# Side-chain replacements in a nanobody against a response regulator domain

The starting design is a 124-residue nanobody with no reliably predicted way of sitting on its target, a response regulatory domain-containing protein from the Parcubacteria group.

Target sequence: MHKRKVLIGEDEKNISEMYKIAFEKFGYNAVTASNGKEVIDVAQKELPDIVLLDINMPIKDGFQVLKDISEQEDIYQIFRSIPVVILSNYNNPQDIDYCMRMGAQDYIIKSEWTPADIVKKIDDLLNDL

Starting nanobody: QVQLVESGGGLVQTGDSLRLSCAASGRTSKIRAMGWFRQAPGKERELVAAIIVKNGIEYYADFAKGRFTISRDNAKNMLYLRMSSLKPEDTAVYYCAAVLLGFWLDRGDPTDYWGQGTQVTVSS

Predicted structure:
């Protein structure tokens, strides 16, 4: 049986490691990226089942990753079968609206949920797909 | 795996209102977004309005703002387009569309499912 693979795009290492451990405890294969360029490169290499994408990242932020997916054909082809869920502390409606319009599958506010809750939400999402 | 069937088109006069319906059936639980497109004779198909199923966020083309309203009945898997203040330039075949992943309706291309279309004709 093939383990599901999550890509965690998060620049802060303690937060990234916290989610990695939480997903691994639930039976996932978890891989990480620390900026938006790495998210795209790692997604191409690893072909994860889902991407969790923080917005505030160096080099290329999460907004720009979504924009690149929507505007660049080669990047779109990588992500066309991979849901992207925003996992962010940014909670204003304008940011949420933008991400959803650009193709994000969902938007989760990090501060509202424990890591275990987020794992459960992602697992439920993938089972519905 | 998803079928979309439009209804409600017809011949109307300038200034009239009309409501289009789209019934979705099959594996509808996976639909991320639904929308309406239109194609006038000799023109390319263009987005009219779209709605994201999970949170109800609506998107309208500029020509539709203020005149058209998209809505969805989640329990019935029905999508609607209420069109008011209709003009001859709204004459087109109107298509219901759905995507399962992402939101690319305005790229003109990667929509997973299309209906057969319903004709709307607006006379002077």

All structures and binding outcomes here are computed, not measured. Numbering is sequential along each chain, not by an antibody scheme. Every replacement is in the nanobody, and each trial builds on the incumbent, the best design so far.

## Trial 1: Arg32→Thr and Leu101→Trp

Does predicted binding go down after these replacements? Yes, it does. CDR1 loses a charge and CDR3 gains a large ring, but neither design has a dependable pose to explain the result.

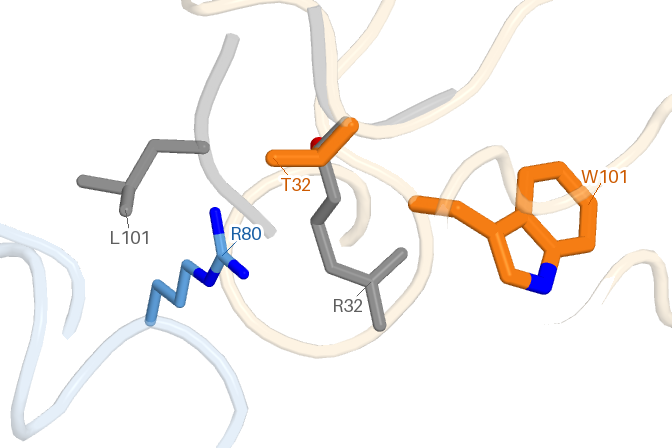
Leu101→Trp and Arg32→Thr, with the old binder overlaid on the new pose, old side chains gray, new ones orange and target Arg80 blue. Dashes in these pictures mark polar contacts in a single prediction; a bond that most other predictions lack is treated as absent in the text.

## Trial 2: Leu101→Asp and Phe103→Trp

Is this variant predicted to bind more strongly, more weakly or the same? More weakly. CDR3 gains an acid and a larger aromatic, but with placement still uncertain, neither can be blamed.

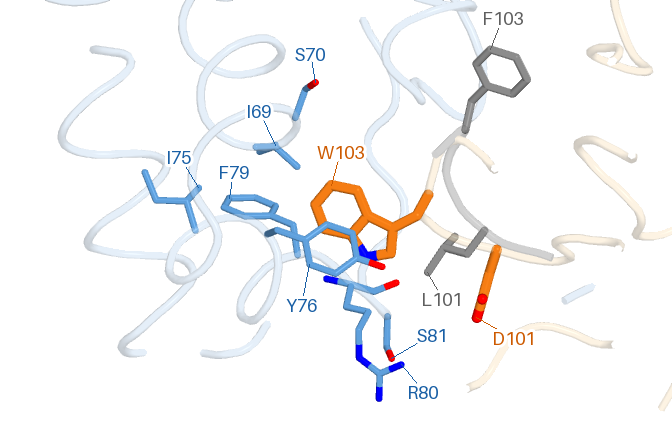
Phe103→Trp and Leu101→Asp, with target Ile69, Tyr76, Phe79, Arg80 and Ser81.

## Trial 3: Ile52→Pro and Leu101→Ser

Where does this variant stand against the incumbent in predicted binding? Behind, so the starting design stays. Both replacements remove a branched hydrophobic side chain, but no trustworthy contacts show whether that is the cause.

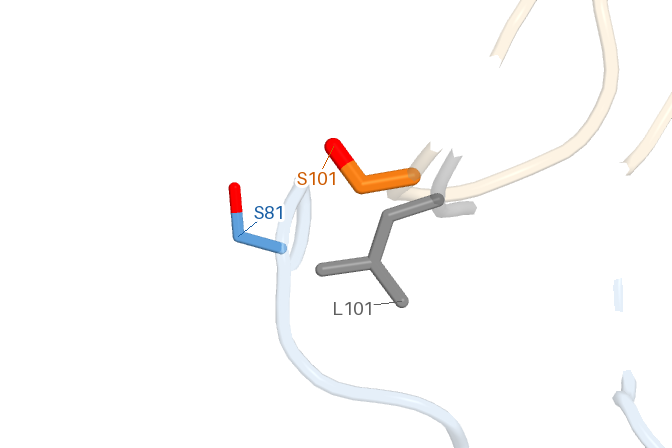
Leu101→Ser and target Ser81, with the old binder overlaid on the new pose.

## Trial 4: Arg32→Trp, Asn55→Val and Phe103→Trp

Does modelled binding fall with these replacements? No, it rises, and all three carry forward.

A well-defined pose appears. In CDR3, Trp103 nestles among target Leu66, Ile69, Tyr76, Arg80, Val84 and Gly103, and hydrogen-bonds to the target backbone at Phe79 and Ile82. Tryptophan plausibly suits this largely hydrophobic pocket because it combines a broad ring with a hydrogen-bond donor.

In CDR1, Trp32 rests on target Met100, Gly103 and Gln105 and hydrogen-bonds to the backbone of Ala104. CDR2's Val55 also meets target Met100. The trial does not separate their contributions.

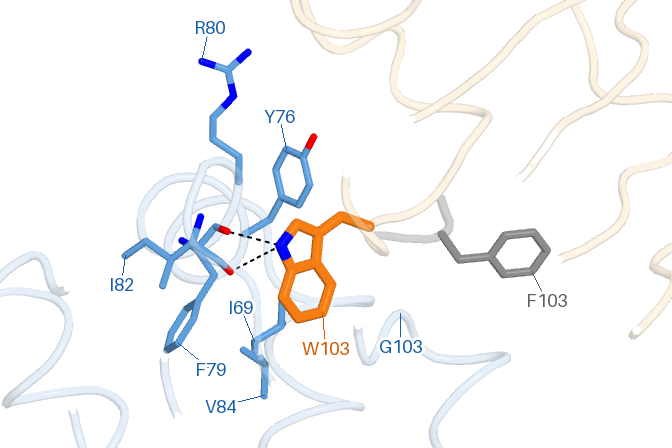
Phe103→Trp, with target Ile69, Tyr76, Phe79, Arg80, Ile82 and Val84.

## Trial 5: Lys30→Ser and Trp104→Gly

Stronger binder, weaker binder or no change: which is predicted? Stronger, and this becomes the incumbent.

CDR1's Lys30 simply lies against target Asp128. Ser30 hydrogen-bonds to that residue's backbone, touches target Leu129 and bonds through its own backbone to target Gln105. Binder Arg27 and Ser29 gain hydrogen bonds to the target's Asn127 backbone and Asp128 respectively, though binder Leu101 leaves target Leu129.

A small serine may let the loop settle closer. Yet the gain could also come from trading Trp104, which has no lasting contact, for a glycine that grazes target Tyr76.

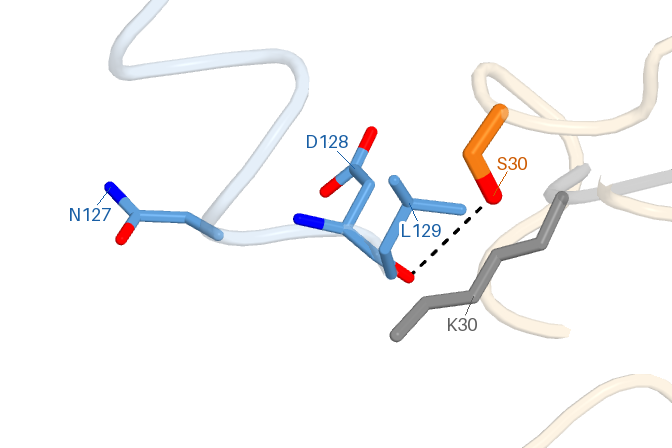
Lys30→Ser, with target Asn127, Asp128 and Leu129.

## Trial 6: Ile52→Val

How does predicted binding compare with the incumbent's? It falls behind. CDR2's Ile52 leans on target Met100, and valine loses that contact. Both are branched and hydrophobic, so valine's shorter reach is the likely cause.

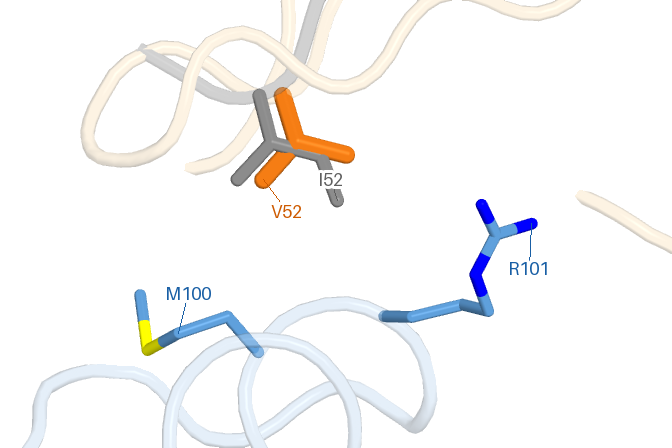
Ile52→Val, with target Met100 and Arg101.

## Trial 7: Trp103→Asp

Does computed binding go down? Yes, sharply, and the pose becomes uncertain. Trp103 fills the pocket around target Leu66, Ile69 and Val84. A small, charged aspartate probably cannot fill that space and would be costly to bury.

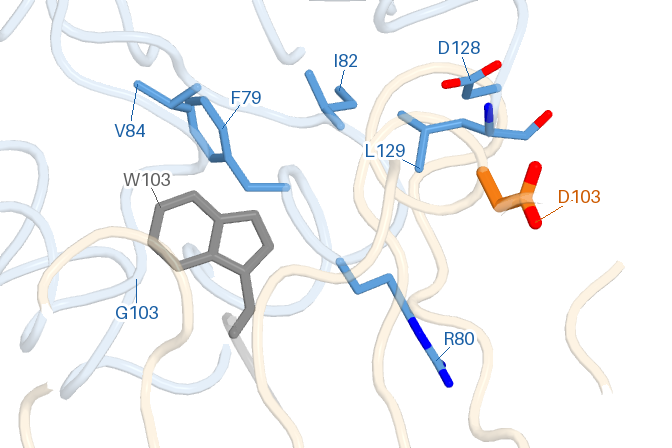
Trp103→Asp overlaid on the earlier pose, with target Phe79, Arg80, Ile82 and Val84.

## Trial 8: Ile52→Lys and Arg107→Asn

Is the expected binding stronger, weaker or unchanged? Far weaker, with no reliable pose. In the incumbent, CDR3's Arg107 forms a salt bridge with target Glu73, hydrogen-bonds to the Ser70 backbone and lies along Tyr76. Asparagine lacks that charge and length, while Lys52 puts a charge where isoleucine meets target Met100. Either could be responsible.

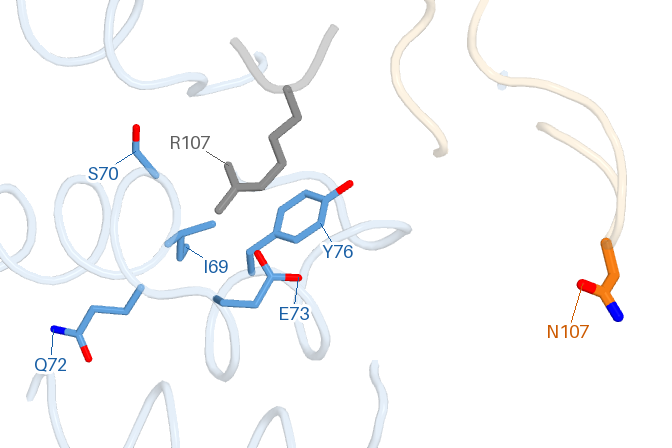
Arg107→Asn overlaid on the earlier pose, with target Ser70, Glu73 and Tyr76.

## Trial 9: Arg27→Ser, Ser29→Asn and Trp32→Leu

Where do the predictions place this CDR1 variant? Far behind the incumbent, without a settled pose. Beforehand, binder Arg27 and Ser29 hold the target's Asn127–Asp128 stretch, and Trp32 covers target Met100 and Gly103. Losing arginine's reach, altering a hydrogen-bond partner and removing the ring may each contribute.

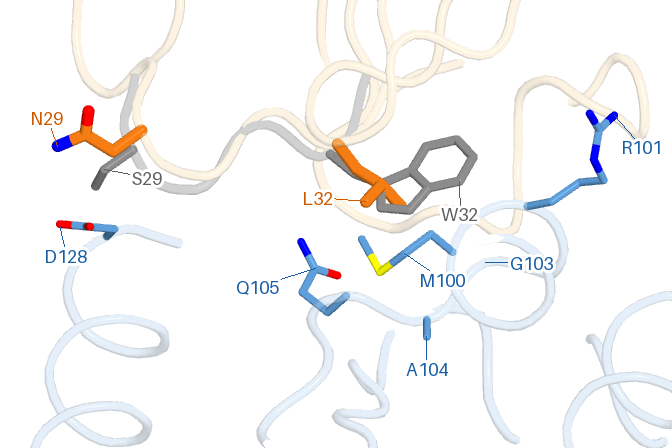
Trp32→Leu and Ser29→Asn, with target Met100, Gly103, Ala104 and Asp128.

## Trial 10: Ser30→Asp, Tyr59→Thr and Gly102→Leu

Does predicted binding drop here? Yes, steeply, and the placement is no longer dependable. Binder Ser30 sits against target Asp128, so another acid may be repelled. Binder Tyr59 and Gly102 only brush target Arg101 and Gly103 respectively, though leucine could crowd the spot glycine occupies. No single cause is isolated.

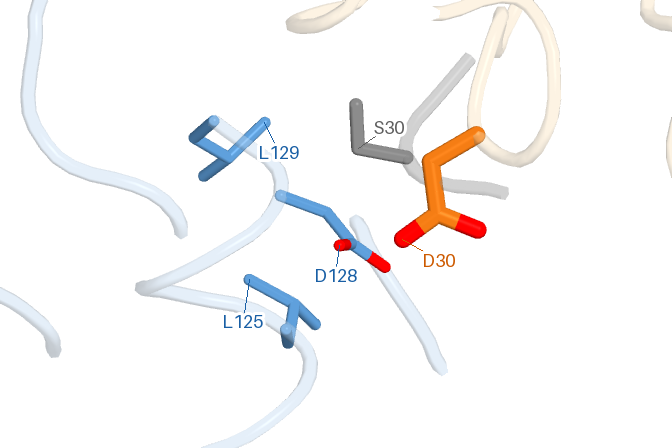
Ser30→Asp, with target Leu125, Asp128 and Leu129.

## Trial 11: Pro110→Ile

Does modelled binding come out stronger, weaker or level? About level, so the incumbent stays. CDR3's Pro110 makes no persistent contact, and isoleucine only skims target Tyr76 and Arg80, apparently too lightly to matter.

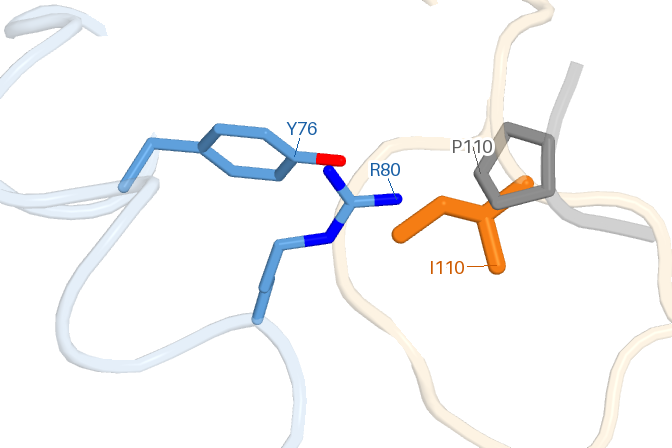
Pro110→Ile, with target Tyr76 and Arg80.

## Trial 12: Ile52→Glu, Arg107→Leu and Pro110→Ser

Where does this variant stand in predicted binding? Far behind the incumbent, with its pose unresolved. Glu52 brings a charge to the hydrophobic contact with target Met100, and Leu107 cannot replace arginine's salt bridge to target Glu73. Both seem likelier causes than losing Pro110, which has no regular target partner.

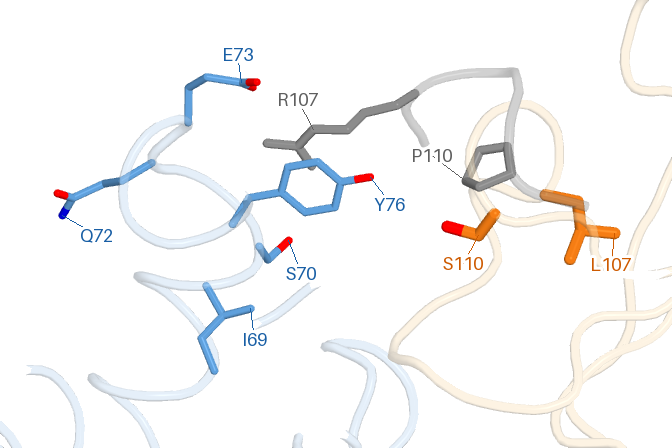
Arg107→Leu and Pro110→Ser overlaid on the earlier pose, with target Ser70, Glu73 and Tyr76.

## Trial 13: Ile57→Leu and Leu100→Lys

Is binding predicted to go down? No, it goes up, and both replacements are kept. Like isoleucine, Leu57 rests on target Asp97 and Arg101. Lys100 preserves the backbone hydrogen bond to target Gln105 and the contact with Leu129, presumably through its hydrocarbon stem. Binder Arg27 gains a hydrogen bond to the target's Asp128 backbone, but the unchanged local contacts do not explain the improvement.

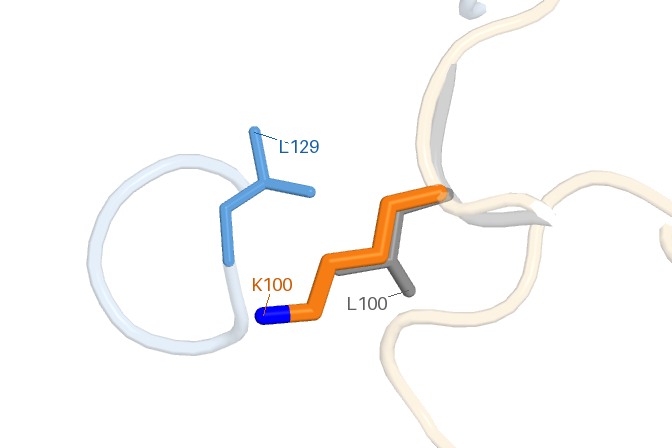
Leu100→Lys, with target Leu129.

## Trial 14: Gly108→Pro

Is the prediction a stronger binder, a weaker one or no change? A stronger one, and the proline stays. Neither residue holds a target contact, so proline may help by stiffening CDR3. Elsewhere, binder Trp32 gains packing against target Met100, while binder Arg27 loses its new backbone bond.

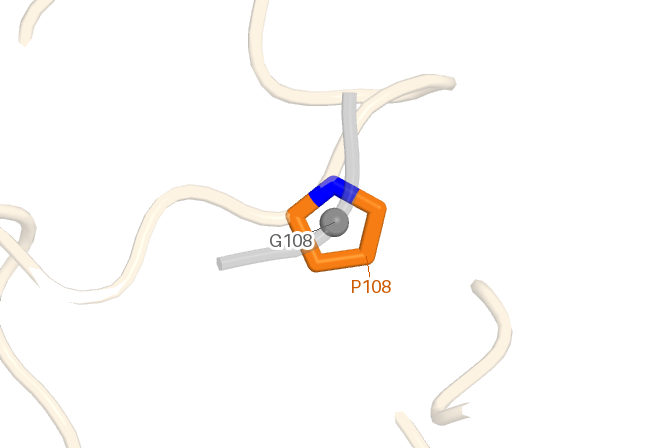
Gly108→Pro, with the old binder overlaid on the new pose and no target residue near enough to draw.

## Trial 15: Thr28→Ile, Trp32→Tyr and Leu101→Tyr

How does this variant place in computed binding? Ahead, making it the incumbent.

Tyr32 hydrogen-bonds to the target backbone at Met100 rather than Ala104, and lies over target Gly103 and Ala104. Tyr101 keeps leucine's contacts with target Ser81 and Pro83 but not Leu129. Position 28 has no stable contact either way. Binder Ser30 gains hydrogen bonds to target Gln105 and Asp128, binder Ile52 reaches target Arg101, and binder Gly102 loses its backbone bond to Gln105. No one replacement can take the credit.

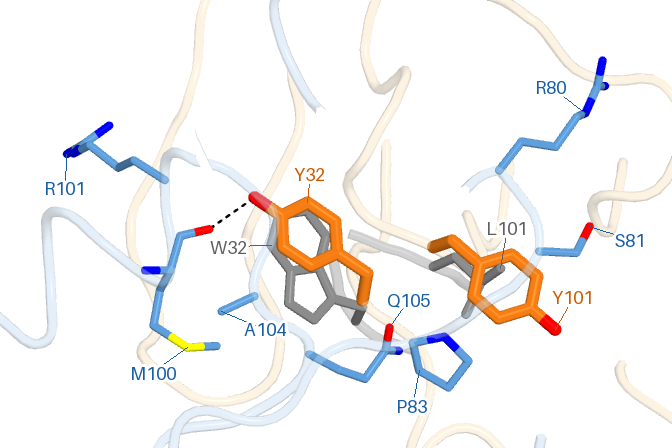
Trp32→Tyr and Leu101→Tyr, with target Ser81, Pro83, Met100 and Ala104.

## Trial 16: Tyr32→Trp, Glu58→Thr and Val99→Trp

Does predicted binding decline? Yes, so the incumbent stays. Trp32 hydrogen-bonds to the target backbone at both Met100 and Ala104, and position 99 remains without a lasting contact. Thr58 loses glutamate's backbone bond to target Arg101, and binder Arg27 loses its salt bridge to target Asp128. These losses may outweigh gains such as a hydrogen bond from binder Asp109 to target Tyr76.

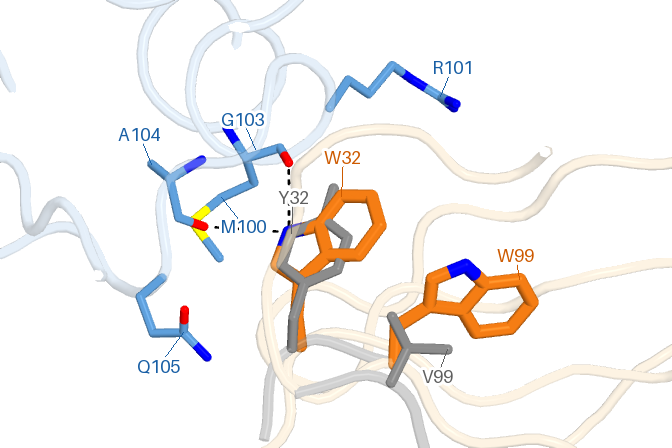
Tyr32→Trp and Val99→Trp, with target Met100, Arg101, Gly103 and Ala104.

## What does this target want from a binder?

The best design comes from trial 15. It has a confidently modelled interface and is predicted to bind far better than the start. It carries Thr28→Ile, Lys30→Ser, Arg32→Tyr, Asn55→Val, Ile57→Leu, Leu100→Lys, Leu101→Tyr, Phe103→Trp, Trp104→Gly and Gly108→Pro.

Final nanobody: QVQLVESGGGLVQTGDSLRLSCAASGRISSIYAMGWFRQAPGKERELVAAIIVKVGLEYYADFAKGRFTISRDNAKNMLYLRMSSLKPEDTAVYYCAAVKYGWGLDRPDPTDYWGQGTQVTVSS

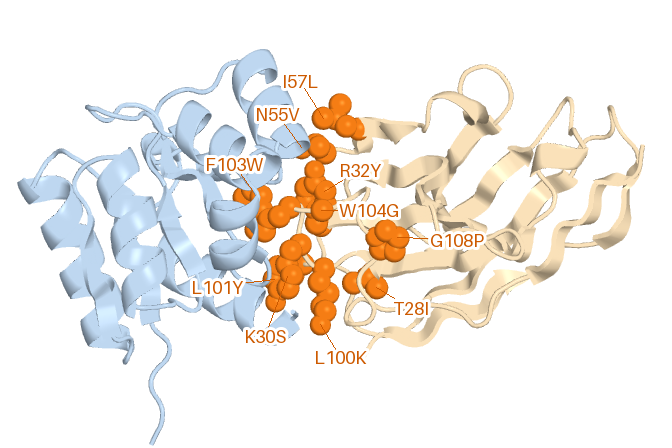
The final complex, with the target pale blue, the binder pale orange and side chains that differ from the start as orange spheres.

In CDR3, the predictions favor tryptophan at 103, filling the pocket lined by target Leu66, Ile69, Phe79 and Val84. Complementary charges sit nearby, with binder Arg107 pairing with target Glu73 and binder Asp109 with target Arg80. Proline at 108 helps without a direct contact.

In CDR2, they favor hydrophobic side chains at 52, 55 and 57 against the target helix bearing Asp97, Met100 and Arg101, while binder Lys54 pairs with target Asp106. In CDR1, they favor an aromatic at 32, with Arg27 and small polar residues at 29 and 30 around target Asp128.

The clearest things to avoid are an acid at binder position 103 and shortening Ile52 to valine, each tested alone. A charge at 52, an acid at 30, leucine at 32 and the loss of Arg107 also look unfavorable, though that evidence comes only from combined replacements.